Engineer: How does a small helical binder fit a surface where charged side chains lie among hydrophobic ones, across helices, strands and loops? That is the problem at this site on phosphoribosylformimino-5-aminoimidazole carboxamide ribotide isomerase from Mucilaginibacter.

The target sequence is: MNKSEIENPKSEIQIEQIRPELTWRLRQRILYPAQKMQEMAMDEDNNGIHFAAFKDNVMVGVVSLFQKSDDFQFRKFAIDESVQGMGIGRQMLDYITDFAVVNGGKRIWCNARVTAIGFYLKAGFKHTGQLFSKSGFEYEILEKGI

The starting minibinder, of 74 residues, is: MDILDEIFRRMGDSADDPDLRQYYRYLYYYARRGELDAAQDIVDILRDRYRDDPRIRDILDDVEDLLRRLRRER

Computed backbone of the complex, before any changes:
Amino acid sequence: MNKSEIENPKSEIQIEQIRPELTWRLRQRILYPAQKMQEMAMDEDNNGIHFAAFKDNVMVGVVSLFQKSDDFQFRKFAIDESVQGMGIGRQMLDYITDFAVVNGGKRIWCNARVTAIGFYLKAGFKHTGQLFSKSGFEYEILEKGI
Amino acid sequence: MDILDEIFRRMGDSADDPDLRQYYRYLYYYARRGELDAAQDIVDILRDRYRDDPRIRDILDDVEDLLRRLRRER
């Protein structure tokens, strides 16, 4: 079971590893519509693993995964509003979680907007109680042992 | 073979870099779907990343000419 043999599921979506700049359009449109495309870059992007999800040949989601030893953080998780409620976010989350497991991960975590906590809890993430505010939004660090 | 396919054939001939091949594939994807703003965004990324490569610059000039034509035909 080699990493090179992991293929996108053929059910509802296809998931592909992509260059970080290819995430920028959805980062900007979904997460930061008031910012310019060139502001979507993160300094950490060159050390990350970036994924796009396609439904019917349309890019509908992106997420970026960052490994530090056996600890994996995902950031900039964006799902197109037109396909929300269709389980695509959960499929992407499960995909990157499995990716982290295959690559020796013991923990996957994120800075979850408080409005999205329910989604992560249903996916098996747990509260850490670490709350913070940033850029006018409230967050909790959520994590999952893997 | 239409103009878009001809340009992308040239891209394939010149793309030894796996990263460049992925950028070209997504540029073709957006252009073929008529998502011209998305295609232009990729052109802008490529111009910045490969600014010192005249072969890529020439291909991108042709892509932008095509995108301008497609916008006028809308």

Analyst: All the structures and outcomes here are computed predictions, unverified by measurement. Each round compares a mutation with the incumbent, the best design so far.

Engineer: The first round is Ala38Arg, in the binder's third helix. The alanine rests against target Arg25. Is the variant a worse binder than the starting design?

Analyst: Yes, it is predicted to bind far worse, and no reliable pose emerges. A long, positive side chain probably crowds and repels the target's arginine.

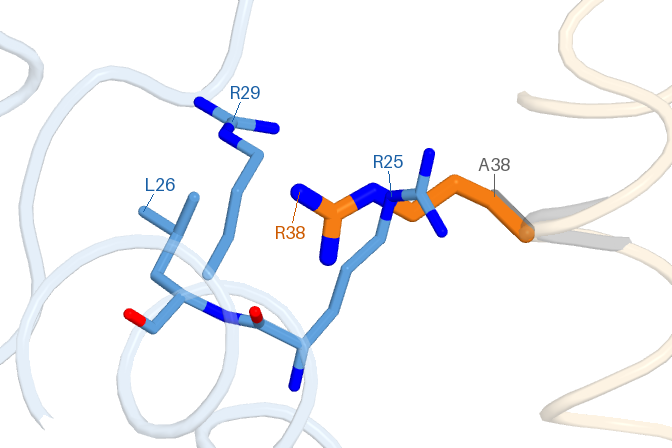
Ala38Arg is overlaid on the earlier pose, with the old side chain gray, the new one orange, and target Arg25, Leu26 and Arg29 blue. Each close-up shows one of several predicted models, with close polar atoms joined by dashes; the description keeps to bonds found in a majority of the models.

Engineer: Binder Asp19, in the second helix, touches target Arg19 and forms a salt bridge with it. Asp19Ala would impair recognition. True?

Analyst: Not true; predicted recognition stays about steady, and the incumbent stays. Alanine keeps the contact without the charge pairing, so that bridge seems to contribute little.

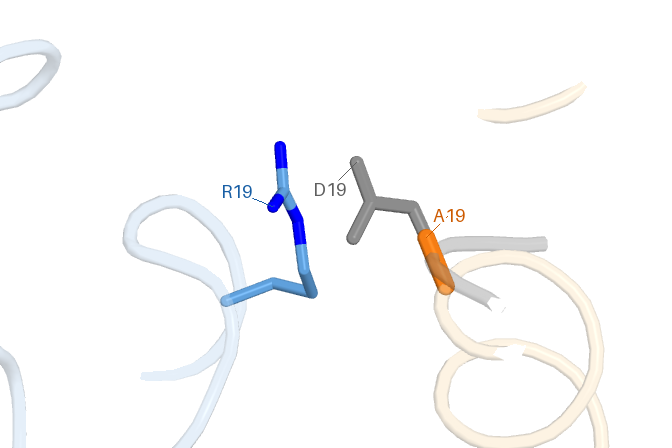
Asp19Ala is shown with target Arg19.

Engineer: Binder Tyr29, also in the second helix, lies against target Phe54, Asn57 and Val58, and hydrogen-bonds to the backbone of Asn57 and Met59. After Tyr29Ile, how well does the design bind?

Analyst: Less well, by prediction, and its placement becomes uncertain. Isoleucine is hydrophobic too, but the likely difficulty is that it lacks both the flat ring and the hydroxyl.

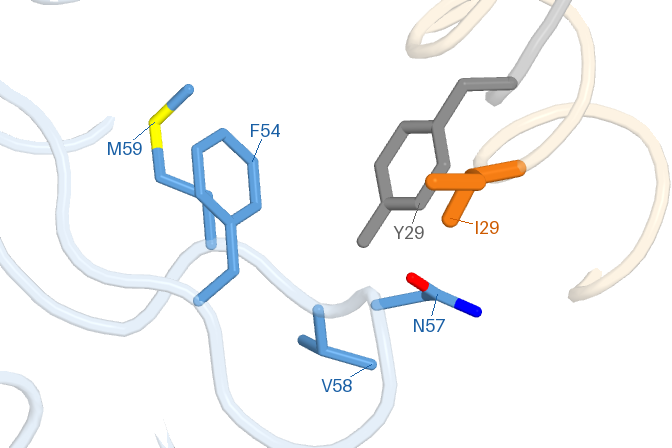
Tyr29Ile is shown with target Phe54, Asn57, Val58 and Met59.

Engineer: On the same helix, Gln22 hydrogen-bonds to target Glu16 and the backbone of Gln17 and Arg19, while touching Ile18 and Leu22. Is binding stronger or weaker with Gln22Gly?

Analyst: Much weaker in the prediction, with no dependable pose. Glycine has no side chain to make those bonds, and its flexibility may also loosen the helix.

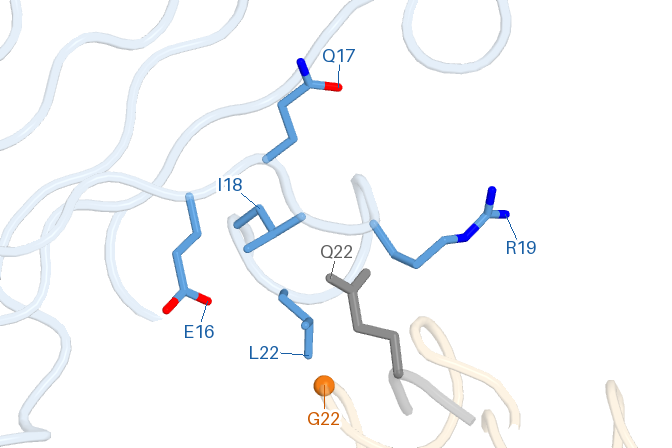
Gln22Gly is shown with target Glu16, Gln17, Ile18, Arg19 and Leu22.

Engineer: Binder Asp37, in the third helix, has no consistent contact with the target. What is the verdict on Asp37Glu?

Analyst: Beneficial for predicted binding, so it enters the incumbent. Glu37 makes no lasting contact either. Elsewhere, binder Tyr29 gains packing against target Met59, and binder Gln22 loses its hydrogen bond to target Glu16. These contacts don't clearly explain the gain, though glutamate generally suits a helix better than aspartate.

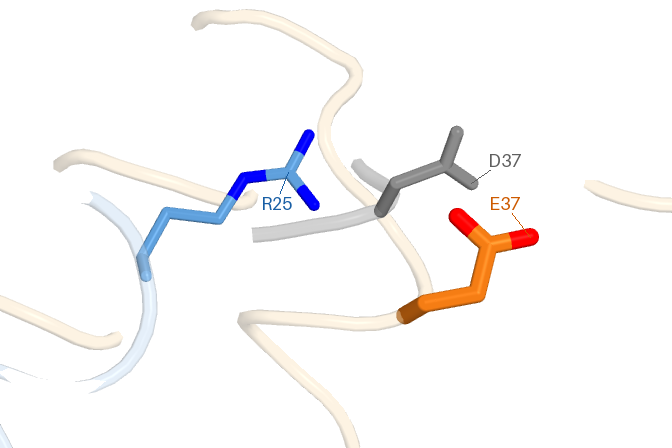
Asp37Glu is shown with target Arg25.

Engineer: Further along that helix, Arg49 sits near another positive charge, target Arg19. Which way does affinity move with Arg49Tyr?

Analyst: Computed affinity moves upward, and the mutation is carried forward. Tyrosine lies against target Glu21 and hydrogen-bonds to it, while binder Asp41 now touches target Met37. Relief of charge repulsion and the added packing may both help.

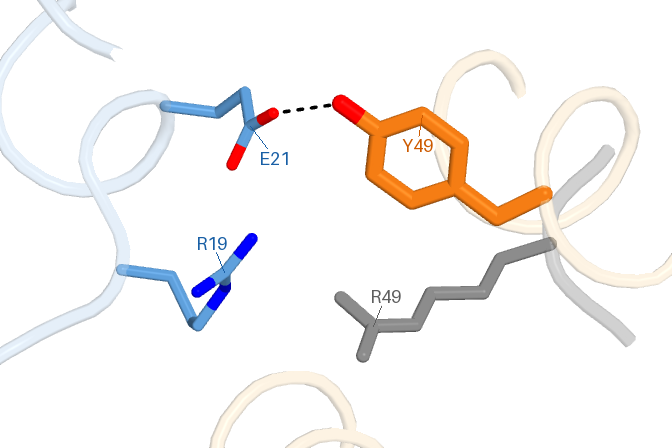
Arg49Tyr is shown with target Arg19 and Glu21.

Engineer: Glu35, in a binder loop, forms a salt bridge with target Arg25. Does Glu35Gln make a worse binder than the incumbent?

Analyst: Yes, it is expected to bind far worse, and it cannot be placed with confidence. Glutamine is nearly the same size but neutral, which suggests that the negative charge is what matters.

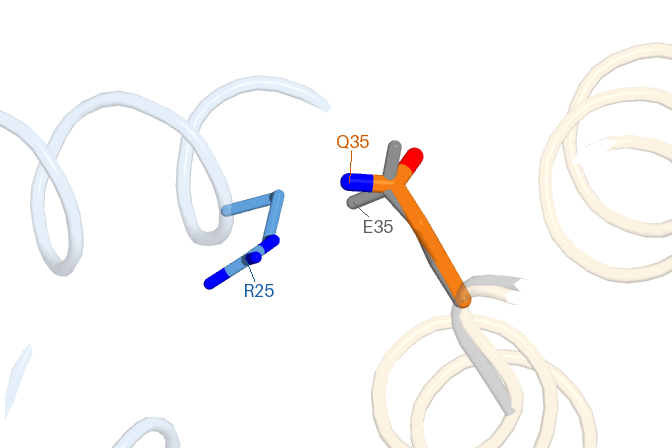
Glu35Gln is overlaid on the earlier pose, with target Arg25.

Engineer: Binder Tyr30, in the second helix, contacts target Arg25 and Met59. Is it true that Tyr30Met would impair recognition?

Analyst: True, modelled recognition is badly impaired, and no convincing pose remains. An aromatic ring offers a broad, rigid face to arginine and methionine, which a flexible chain probably cannot replace.

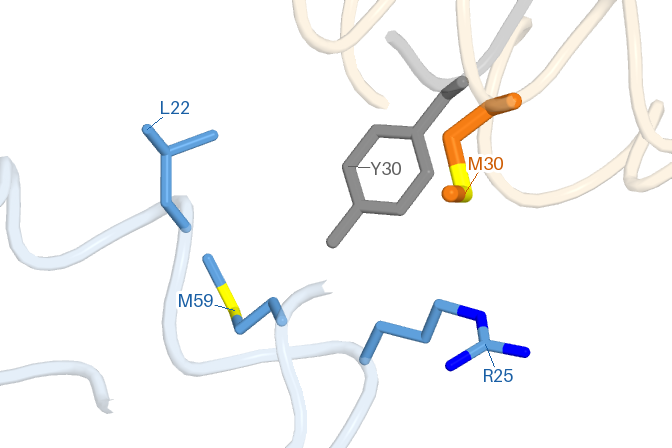
Tyr30Met is shown with target Leu22, Arg25 and Met59.

Engineer: One turn away, binder Tyr26 hydrogen-bonds to target Glu16 and nestles among that residue, Ile18, Leu22, Phe54 and Met59. How well does the design bind after Tyr26Val?

Analyst: Far less well, the prediction says. Valine reaches only target Leu22 and Phe54. Binder Tyr29 trades target Phe54 and Val58 for Asn57, and binder Tyr23 loses its hydrogen bond to target Arg19. Binder Arg33 now meets target Val58, and binder Asp41 pairs with target Arg25, without compensating. Valine seems too small to fill this central space.

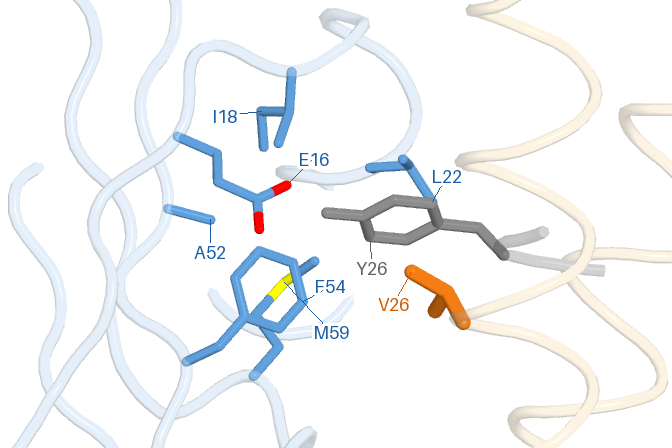
Tyr26Val is shown with target Glu16, Ile18, Leu22, Ala52, Phe54 and Met59.

Engineer: Binder Gln22 still bonds to the target backbone at Gln17 and Arg19, and touches Ile18 and Leu22. Stronger or weaker with Gln22His?

Analyst: Predicted binding is much weaker, with no trustworthy pose. Histidine can form hydrogen bonds, but its ring probably cannot place a donor and an acceptor as glutamine's amide does.

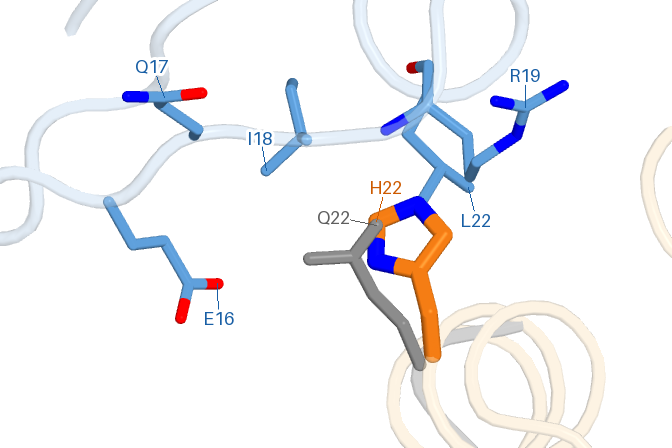
Gln22His is overlaid on the earlier pose, with target Glu16, Gln17, Ile18, Arg19 and Leu22.

Engineer: The binder's own Arg25, in the second helix, forms a salt bridge with target Glu16. Your verdict on Arg25Asn?

Analyst: Strongly detrimental to predicted binding, and the pose is uncertain. Asparagine is short and neutral, so it presumably leaves that glutamate without its charged partner.

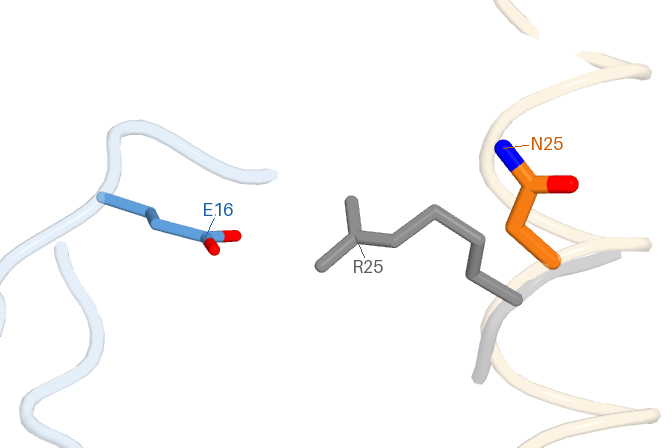
Binder Arg25Asn is shown with target Glu16.

Engineer: Arg25Glu replaces that same partner of target Glu16. In which direction does affinity go?

Analyst: Downward from the incumbent, as computed. The new glutamate finds no stable contact, binder Tyr26 loses its packing against target Glu16, and binder Tyr29 leaves target Phe54. Losing the bridge plausibly explains both substitutions. The drop is smaller than with asparagine despite the reversed charge, perhaps because glutamate better preserves the helix.

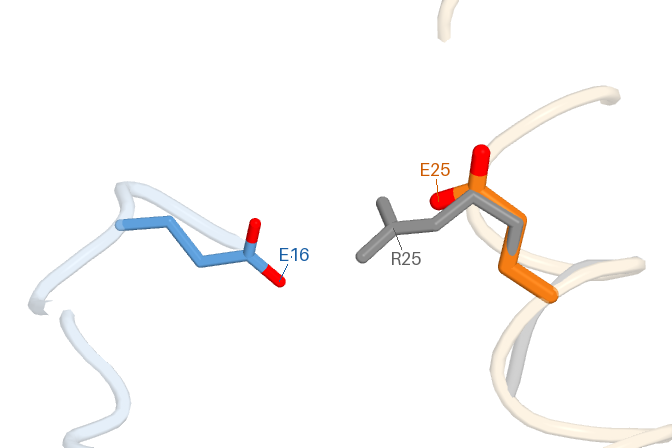
Binder Arg25Glu is shown with target Glu16.

Engineer: Binder Asp41, in the third helix, touches target Met37. Is the design a worse binder after Asp41Leu?

Analyst: No, it is predicted to bind far better and becomes the incumbent. Leucine contacts target Trp24, Met37 and Gln38, and binder Ala38 also reaches Met37. Tryptophan and methionine offer a nonpolar surface, which leucine can probably cover without the cost of burying a charge.

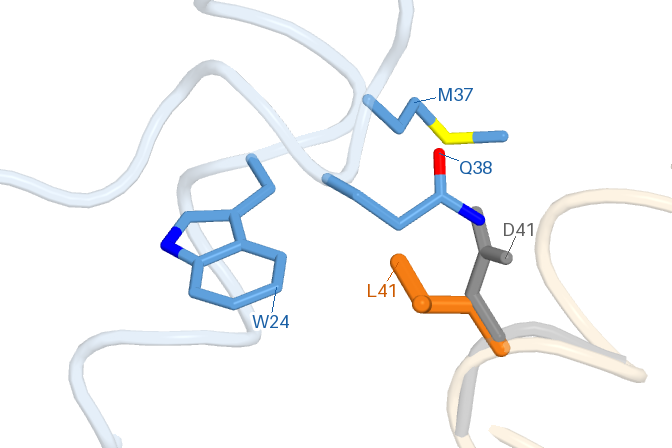
Asp41Leu is shown with target Trp24, Met37 and Gln38.

Engineer: Binder Tyr49 leans on target Glu21 and hydrogen-bonds to it. Tyr49Phe would impair recognition. True?

Analyst: Not true; modelled recognition is about unchanged, and the incumbent keeps tyrosine. Phenylalanine retains the packing without the hydrogen bond, and binder Arg33 gains contact with target Val58. The earlier gain here therefore probably comes from the ring or from removing arginine's charge, with little owed to the hydroxyl.

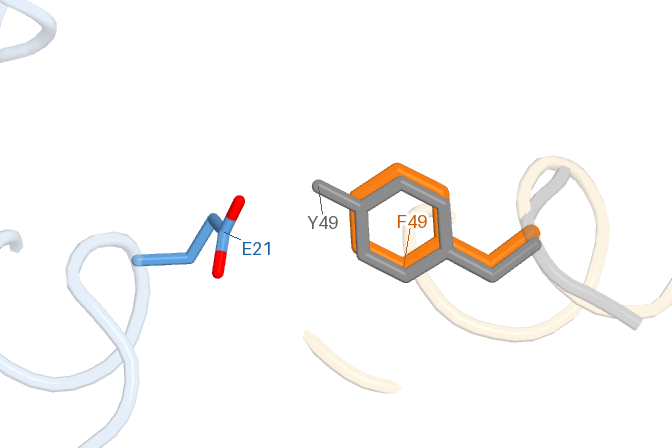
Tyr49Phe is shown with target Glu21.

Engineer: Gln22His comes up again, now with Leu41 in the binder. The glutamine has the same bonds to the target backbone at Gln17 and Arg19, and contacts with Ile18 and Leu22. How well does this version bind?

Analyst: Far less well than the incumbent, by prediction. This time there is a pose, in which histidine touches only target Ile18. Binder Tyr26 and Tyr49 also lose packing against target Glu16 and Glu21, respectively. The missing backbone bonds support the idea that the amide's geometry matters.

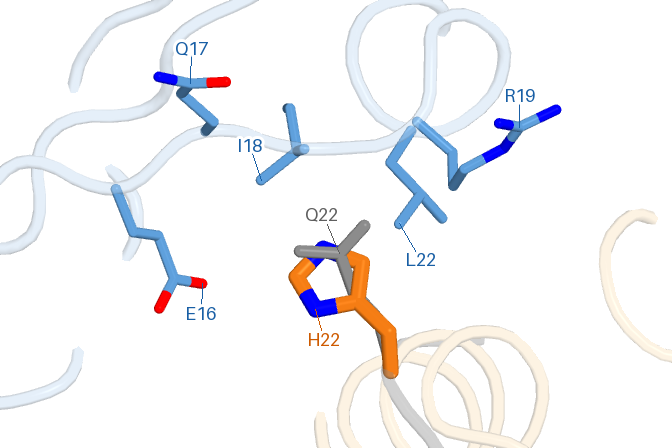
Gln22His is shown with target Glu16, Gln17, Ile18, Arg19 and Leu22.

Engineer: Binder Ile42, in the third helix, sits against target Leu22. Is binding stronger or weaker with Ile42Met?

Analyst: Weaker, as modelled. Methionine still touches Leu22, but binder Ala38 loses contact with target Arg25. The stiffer, branched isoleucine may hold the neighbouring surfaces together better.

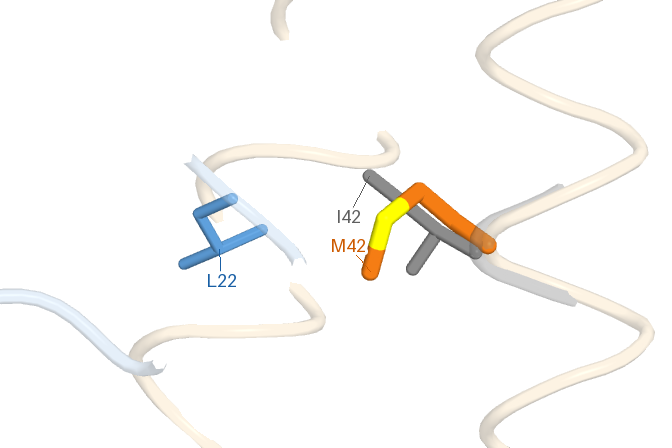
Ile42Met is shown with target Leu22.

Engineer: Which design is best overall?

Analyst: The one carrying Asp37Glu, Arg49Tyr and Asp41Leu. It is predicted to bind far better than the start, with a confidently modelled interface.

Its sequence is: MDILDEIFRRMGDSADDPDLRQYYRYLYYYARRGELEAAQLIVDILRDYYRDDPRIRDILDDVEDLLRRLRRER

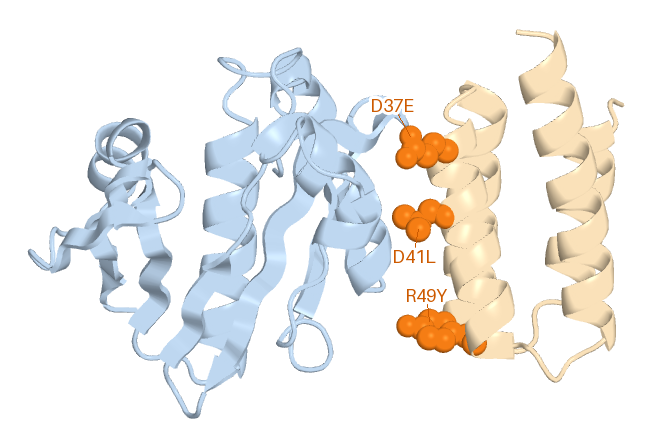
The whole final complex is shown with the target pale blue, the binder pale orange, and the side chains that differ from the start as orange spheres.

Engineer: What does this target want from a binder?

Analyst: On the binder's second helix, the predictions favor glutamine at 22 to bond with the target backbone, arginine at 25 to pair with target Glu16, and tyrosines at 26, 29 and 30 for broad packing. In the loop, they favor a negative charge at 35, facing target Arg25.

On the third helix, they favor a small residue at 38, leucine at 41 against target Trp24 and Met37, isoleucine at 42, and an aromatic ring at 49. Glutamate is preferred to aspartate at 37 for unclear reasons, while the binder's charge at 19 and hydroxyl at 49 appear optional.

They argue against replacing binder Gln22, swapping the tyrosines at 26, 29 or 30 for smaller nonaromatic residues, breaking the salt bridges to target Glu16 and Arg25, or placing arginine beside the target's arginines.